Side-chain replacements in a minibinder for a winged helix-turn-helix protein

The target was a winged helix-turn-helix domain-containing protein from an unclassified Micromonospora.

Target sequence: MLSFGDVRLDETGRRAWIGNRLSAARLGWREFLVLRVLVQARGLPCTAERIWHAMPAAMRPPRTNQIGVIIHRLRARLGRELIVTGGGGWRVADAERPEPVRLSPPDAT

Starting binder sequence: SEEERKARYKRAMAKINENLDRASALLKKTTDPKKRKEVGALADSLLDMLDEMEDNGERVSDEIEARLEAVSKKIEALEKQ

Computed backbone of the complex, before any changes:
């Protein structure tokens, strides 16, 4: 089972556990594959291009611009704070910002 | 026939991906939270249809085609706002 930060993945069931939640979220194929790339990167930001190339060819969208749509859905389903935008891409949160609500976003960039 | 099934699947895939590109473009240029939520829901429906077809042996139902047509019209309407 792959894990990083608050995310634990079950590849067989297309499921993810977030934090201490008692039940897993069941994901779509492309959602799961994108999240898996981010978990495997272990907090390093992944560009849309890197995520796209890491996906199985049969599941890749025709263009990398759809990766942002999939991220938008992941955020809506798993929590807006789970995936952080930065470094030209996205990463799973666990780095230096454990409490994002108290941060001063414009001052912190 | 198998050839007709594959052709139908190919056409649905192309139309879904076209509308996902349009939804992506709308999300990049739209700042209104209400419109972003609406575009997001349409994109979610497109992704659900992909998963449904792939879970069902790459088959397209009449119901999926009707959903796809409805989503396409809603995206077109949002582009004109």
């Amino acid at each position: 089972m792959l894990s990083f930060g608050d995310v634990r993945l079950d590849e067989t069931g297309r499921r993810a556990w977030i934090g201490n939640r008692l039940s897993a979220a069941r994901l779509g194929w492309r959602e799961f594959l994108v999240l898996r790339v981010l978990v495997q990167a272990r907090g390093l930001p992944c560009t849309a291009e890197r995520i796209w190339h890491a996906m199985p060819a049969a599941m890749r969208p025709p263009r990398t611009n759809q990766i942002g749509v999939i991220i938008h859905r992941l955020r809506a389903r798993l929590g807006r704070e789970l995936i952080v935008t930065g470094g030209g891409g996205w990463r799973v949160a666990d780095a230096e910002r454990p409490e994002p609500v108290r941060l001063s976003p414009p001052d912190a960039t | 026939s198998e050839e007709e099934r594959k052709a139908r699947y190919k056409r649905a895939m192309a139309k879904i991906n076209e509308n996902l590109d349009r939804a992506s473009a709308l999300l990049k240029k739209t700042t209104d939270p209400k419109k972003r939520k609406e575009v997001g829901a349409l994109a979610d429906s497109l992704l659900d249809m992909l998963d449904e077809m792939e879970d069902n042996g790459e088959r397209v139902s009449d119901e999926i085609e009707a959903r796809l047509e409805a989503v396409s019209k809603k995206i077109e309407a949002l582009e004109k706002q």

All structures here were computed, and every effect on binding is a prediction drawn from them, not a measurement.

The first design put serine in place of Asp21 and histidine in place of Ser24 in the binder's first helix, and methionine in place of Asp51 in its second. The modelled interaction got much weaker, with no reliable binding pose. Asp21 had hydrogen-bonded to the target's Asn65 and Gln66, Ser24 to the backbone of Asn65, and Asp51 to the backbone of Trp29. Disturbing these polar links may have undone the fit, though no single replacement could be blamed.

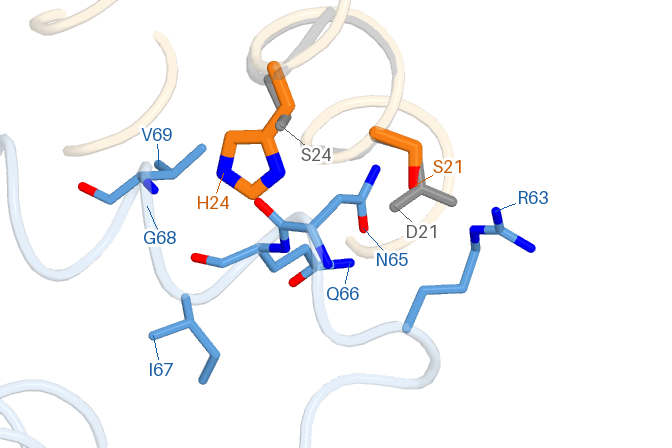
Ser21 and His24 laid onto the earlier pose near the target's Arg63, Asn65 and Gln66, with old side chains gray, new ones orange and target residues blue. In every panel, a dashed line is a polar contact in that particular model; only those that persist from model to model count as bonds in the text.

Valine in place of Ile75, in the binder's third helix, made the modelled interaction stronger. Neither side chain made steady contact with the target, so the contacts did not explain the gain. This became the best design so far.

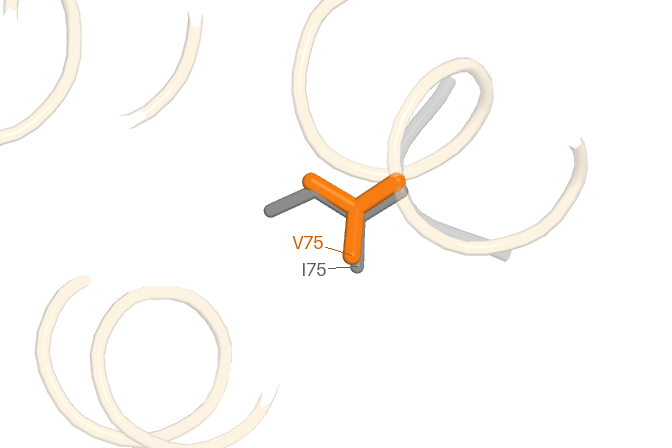
Valine in place of Ile75, with no target residue close enough to draw.

With asparagine in place of the binder's Asp21, the modelled interaction weakened. In the best design so far, the aspartate formed a salt bridge with the target's loop residue Arg63 and a hydrogen bond with Asn65. Asparagine, similar in shape but neutral, kept the hydrogen bond and merely rested against Arg63. That suggested the negative charge mattered, and Asp21 stayed.

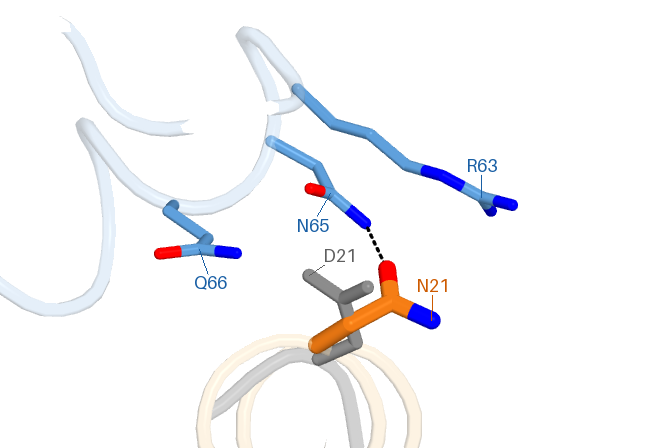
Asparagine in place of Asp21, beside the target's Arg63, Asn65 and Gln66.

Tyrosine in place of Arg36 and proline in place of Asp44, both in the binder's second helix, left the modelled interaction far weaker. No dependable pose emerged. Arg36 had only grazed the target's His72, whereas Asp44 had lain against Arg73 in a salt bridge. Proline cannot form that bridge and tends to disrupt helices, making it the likelier cause, but both replacements were dropped without being separated.

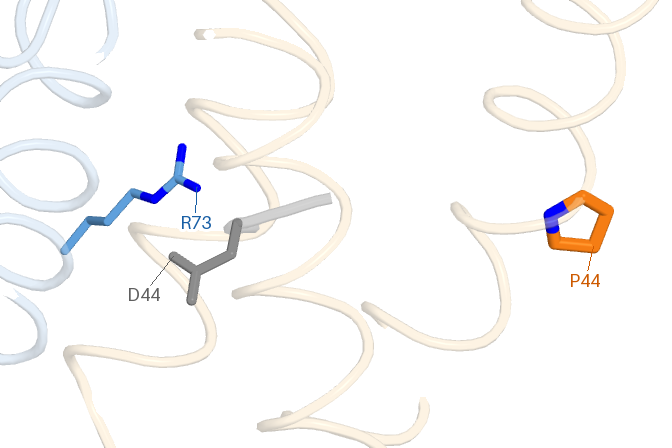
Proline in place of Asp44, laid onto the earlier pose by the target's Arg73.

Next came phenylalanine in place of Leu50, in the binder's second helix, and the modelled interaction got weaker. Leucine had packed against the target's Arg30, and the larger ring reached Met59 as well. New contacts appeared elsewhere with Trp29, Arg30 and Arg73, but the binder's Asn17 and Leu20 lost contacts with Gln66, and Asp21 lost its hydrogen bond to Asn65. The extra bulk may have shifted the binder at the expense of its first helix. Leu50 was retained.

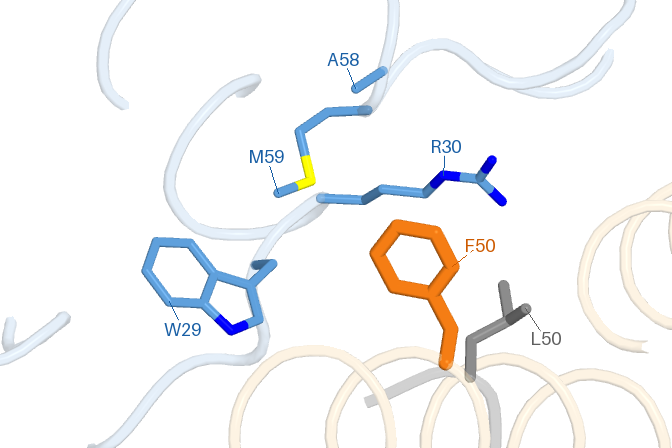
Phenylalanine in place of Ala-sized or larger alternatives is not shown; the close-up has phenylalanine in place of Leu50, near the target's Trp29, Arg30, Ala58 and Met59.

Valine in place of Ala23, in the binder's first helix, strengthened the modelled interaction. Alanine had made no steady target contact, while the branched valine reached Val69 on a target helix. Burying these nonpolar surfaces against each other plausibly accounted for the gain, and Val23 was carried forward.

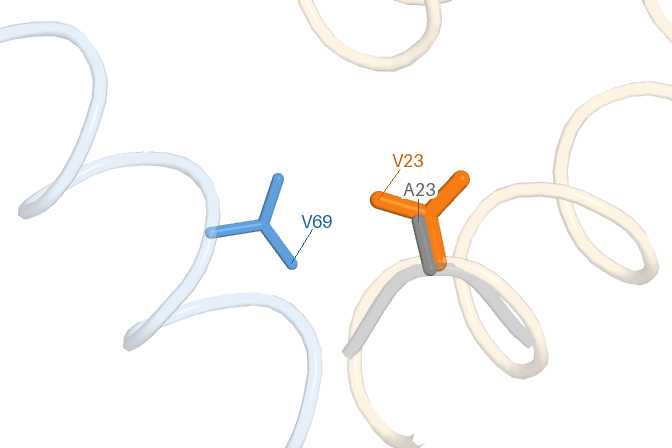
Valine in place of Ala23, beside the target's Val69.

Another design combined aspartate in place of Glu2 and of Ala25, in the binder's first helix, with serine in place of Asp44 in its second. The modelled interaction grew stronger. Positions 2 and 25 had no steady target contact before or after. Ser44 exchanged the salt bridge with the target's Arg73 for a hydrogen bond and still lay against it. The binder's Leu47 also picked up contact with Arg73, while Asn17 lost a backbone hydrogen bond to Gln66 and Glu54 lost touch with Met59. The credit could not be divided, but the bridge from position 44 appeared dispensable. All three replacements were kept.

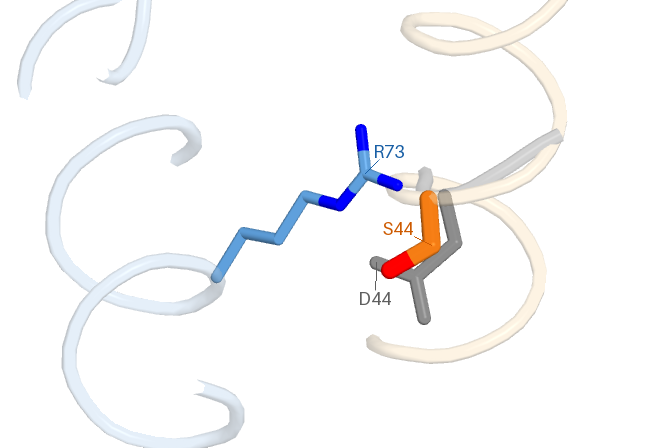
Serine in place of Asp44, beside the target's Arg73.

Asparagine in place of Leu27, in the binder's first helix, weakened the modelled interaction sharply. Leucine had nestled against the target's Val69 and His72, and without it no trustworthy pose was found. A polar amide is a poor substitute for a hydrocarbon side chain on such a patch, so this nonpolar contact was probably important. Leu27 stayed.

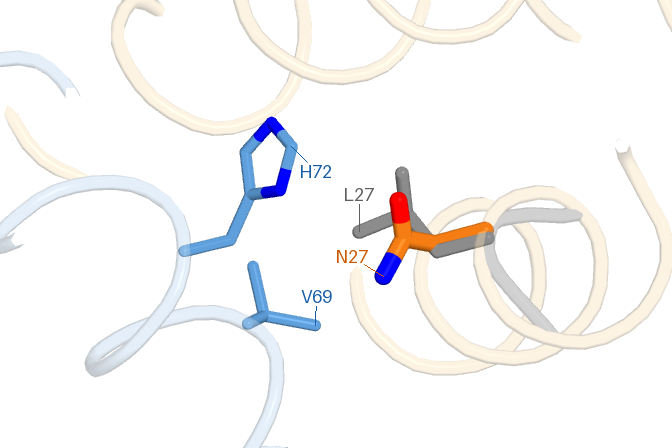
Asparagine in place of Leu27, laid onto the earlier pose near the target's Val69 and His72.

Alanine in place of Leu50 and aspartate in place of Glu54 shortened two side chains in the binder's second helix. The modelled interaction became much weaker. Asp54 preserved the salt bridge to the target's Arg30, but Ala50 hardly reached the arginine that leucine had packed against. The binder's Asn17 also switched to bonding with Gln66 through the backbone. Lost packing at position 50 seemed the likelier explanation, although neither replacement was tested alone. Both were discarded.

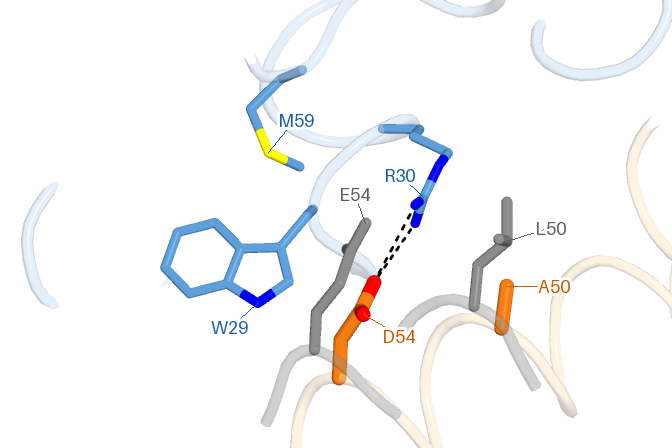
Ala50 and Asp54 in place of leucine and glutamate, near the target's Trp29, Arg30 and Met59.

Putting alanine back in place of the binder's Val23 made the modelled interaction weaker. The methyl group only brushed the target's Val69, and the binder's Leu47 lost its contact with Arg73. This reversal supported the idea that position 23 benefited from enough nonpolar bulk to reach Val69, and valine remained.

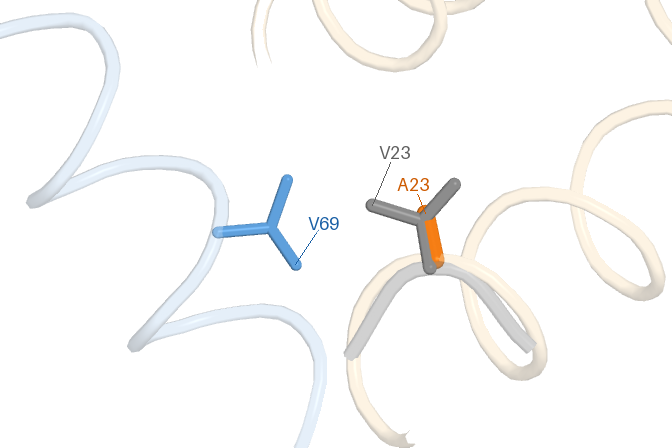
Alanine in place of Val23, beside the target's Val69.

With lysine in place of Ser24 in the binder's first helix and methionine in place of Leu50 in its second, the modelled interaction was far weaker. The binder had no convincing pose. Serine had sat against the target's Asn65, bonding to its backbone, and a long, positive lysine may have fitted poorly there. The flexible methionine could also have altered packing on Arg30, so the cause stayed open. Neither was kept.

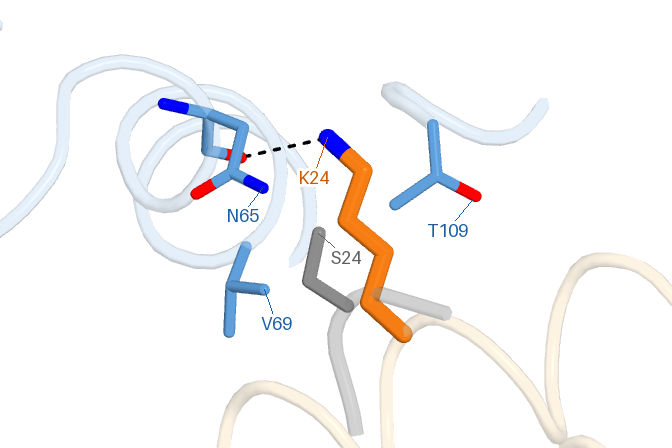
Lysine in place of Ser24, near the target's Asn65, Val69 and Thr109.

Isoleucine in place of Asn17, in the binder's first helix, was paired with glutamate in place of Ser44, in its second. This greatly weakened the modelled interaction and left the pose uncertain. Asn17 had rested on the target's Pro62 and hydrogen-bonded to Gln66, a bond that isoleucine's side chain cannot make. Glutamate suited the charge of Arg73 but may have been too long where serine had fitted. Either could have been responsible, and both were dropped.

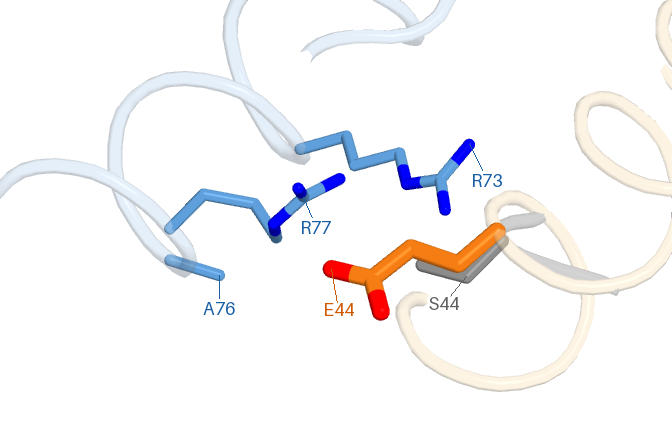
Glutamate in place of Ser44, laid onto the earlier pose near the target's Arg73, Ala76 and Arg77.

Tyrosine in place of the binder's Asp51 produced a much weaker modelled interaction. Aspartate had fitted against the target's Gly28 and hydrogen-bonded to the backbone of Trp29, while tyrosine gave no reliable pose. Approaching a backbone so closely probably called for a compact hydrogen-bond acceptor, with little room for a ring. The earlier design containing methionine here was consistent with that reading. Asp51 stayed.

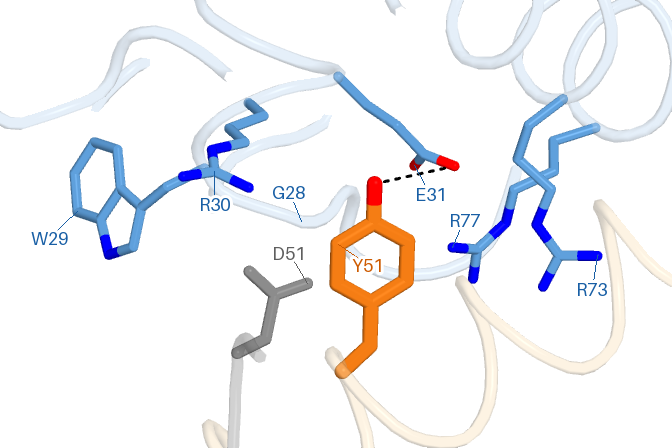
Tyrosine in place of Asp51, with target residues including Gly28, Trp29 and Arg30.

When glutamate went in place of the binder's Asp21, the modelled interaction got weaker. The longer side chain hydrogen-bonded to the target's Asn65 and Gln66, but lay against Arg63 without forming the salt bridge. The binder's Ser44 gained a backbone hydrogen bond to Arg73, and Leu47 lost contact with Ile70. Charge alone was apparently insufficient without aspartate's shorter reach, and glutamate was not adopted.

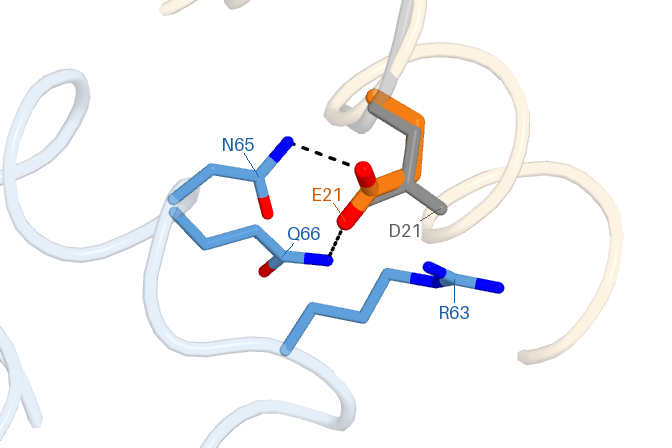
Glutamate in place of Asp21, beside the target's Arg63, Asn65 and Gln66.

Serine in place of the binder's Asp21, this time alone, made the modelled interaction much weaker. It lost the links to the target's Arg63 and Asn65 and only skimmed Gln66, while the binder's Asn17 lost its hydrogen bond to Gln66. Asparagine and glutamate had at least held on to Asn65, which may explain why they cost less. Aspartate was retained.

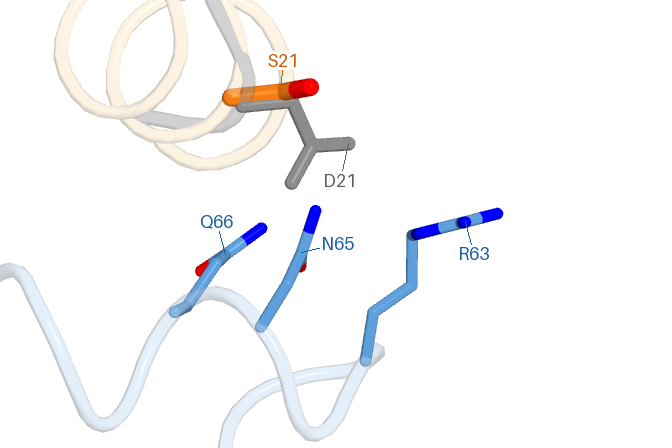
Serine in place of Asp21, beside the target's Arg63, Asn65 and Gln66.

Lysine in place of Met13, in the binder's first helix, together with aspartate in place of Ala70, in its third, gave a stronger modelled interaction. Position 70 had no steady target contact either way. Met13 had none either, and Lys13 sat near the target's Arg30, a pairing of like charges that would normally be unfavorable. The contacts offered no explanation for the gain. Both replacements joined the best design so far.

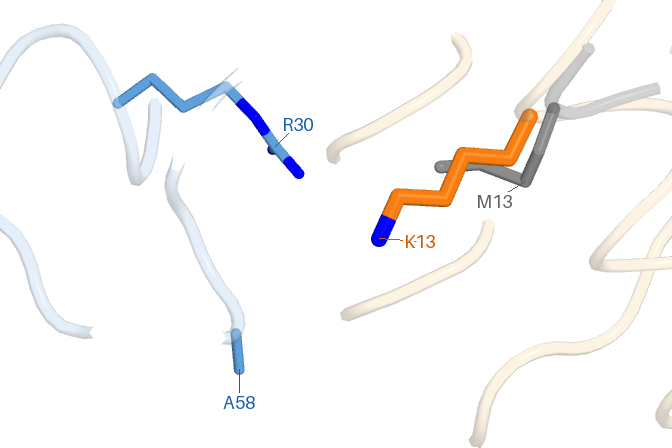
Lysine in place of Met13, near the target's Arg30 and Ala58.

Glycine in place of Ser24, in the binder's first helix, came with arginine in place of Glu54 and leucine in place of Asp55, in its second. The modelled interaction weakened drastically, and no credible pose remained. Ser24 had bonded to the backbone of the target's Asn65, and Glu54 had formed a salt bridge with Arg30. Asp55 had bridged to Arg14 on a strand and Arg26 in a loop, besides hydrogen-bonding to Trp29. Removing acids and adding a positive charge opposite these arginines probably hurt, though glycine may also have loosened the helix. None was kept.

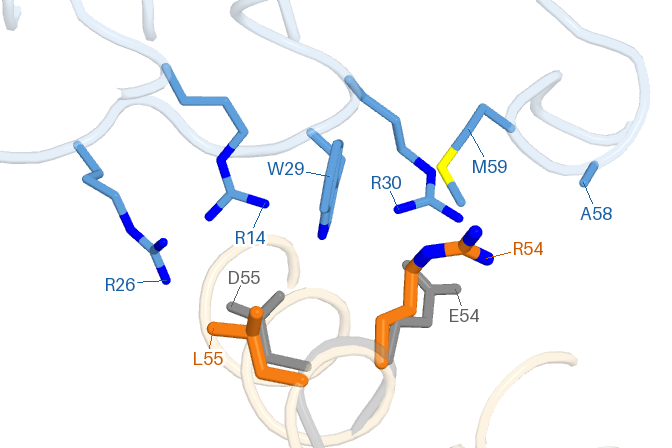
Arg54 and Leu55 in place of glutamate and aspartate, laid onto the earlier pose near the target's Arg14, Arg26, Trp29 and Arg30.

Glycine in place of Ala43, in the binder's second helix, left the modelled interaction essentially unchanged. Both residues made only glancing contact with the target's Val69, though the binder's Leu27 picked up packing against it. The methyl group seemed to contribute little, and the best design so far kept its alanine.

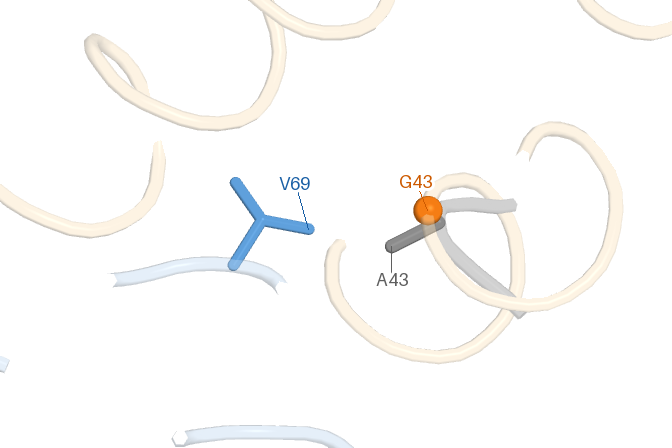
Glycine in place of Ala43, near the target's Val69.

Aspartate in place of Ser44, asparagine in place of Leu47 and serine in place of Leu50, all in the binder's second helix, made the modelled interaction far weaker. No pose could be assigned with confidence. Ser44 had bonded to the target's Arg73, Leu47 had packed against Ile70, and Leu50 against Arg30. Since earlier designs had docked with Asp44, making both leucines polar was the more probable cause. All three replacements were discarded.

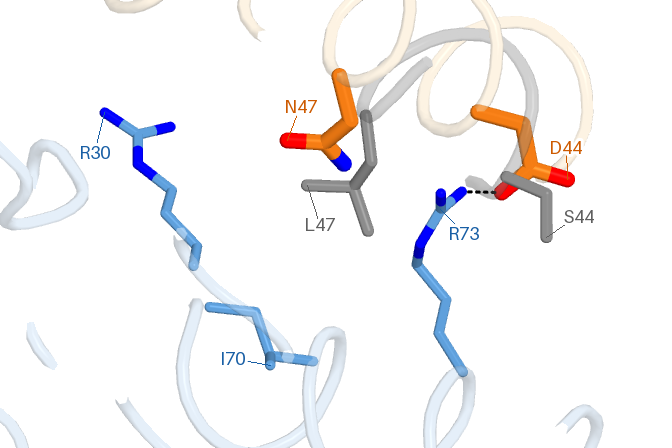
Asp44 and Asn47 in place of serine and leucine, near the target's Arg30, Ile70 and Arg73.

The best design overall carried Asp2, Lys13, Val23, Asp25, Ser44, Asp70 and Val75. Its modelled interaction was much stronger than that of the starting binder, and its interface was predicted with confidence.

Final binder sequence: SDEERKARYKRAKAKINENLDRVSDLLKKTTDPKKRKEVGALASSLLDMLDEMEDNGERVSDEIEARLEDVSKKVEALEKQ

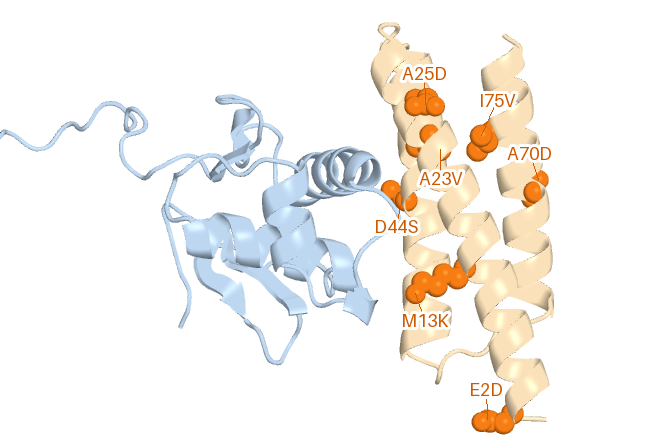
The final complex, with the target pale blue, the binder pale orange and side chains that differ from the start as orange spheres.

For this target, the predictions favored short polar side chains alongside moderately sized nonpolar ones. On the binder's first helix, position 21 did best with aspartate, whose charge and length suited the target's Arg63, Asn65 and Gln66. Asn17 and Ser24 supplied neighboring hydrogen bonds, and Leu20 packed against Gln66. Positions 23 and 27 favored nonpolar side chains, with valine against the target's Val69 and leucine against His72.

On the binder's second helix, the favored design placed Leu47 against the target's Ile70, Leu50 against Arg30, and a small Ser44 against Arg73. Acids met the target's arginines: Asp48 paired with Arg73, Asp51 and Glu54 with Arg30, and Asp55 with Arg14 and Arg26. Asp51 also fitted close to the backbone of Trp29. Among these positions, only 50 and 51 were changed alone, and Asp48 was never varied.

The predictions argued against neutralizing or lengthening Asp21, shrinking Val23, making Leu27 polar, or putting aromatic rings at 50 or 51. Less certainly, because the replacements came in groups, they disfavored proline at 44, large side chains at 24, small or polar ones in place of the second helix's contacting leucines, and loss of the acids facing the target's arginines.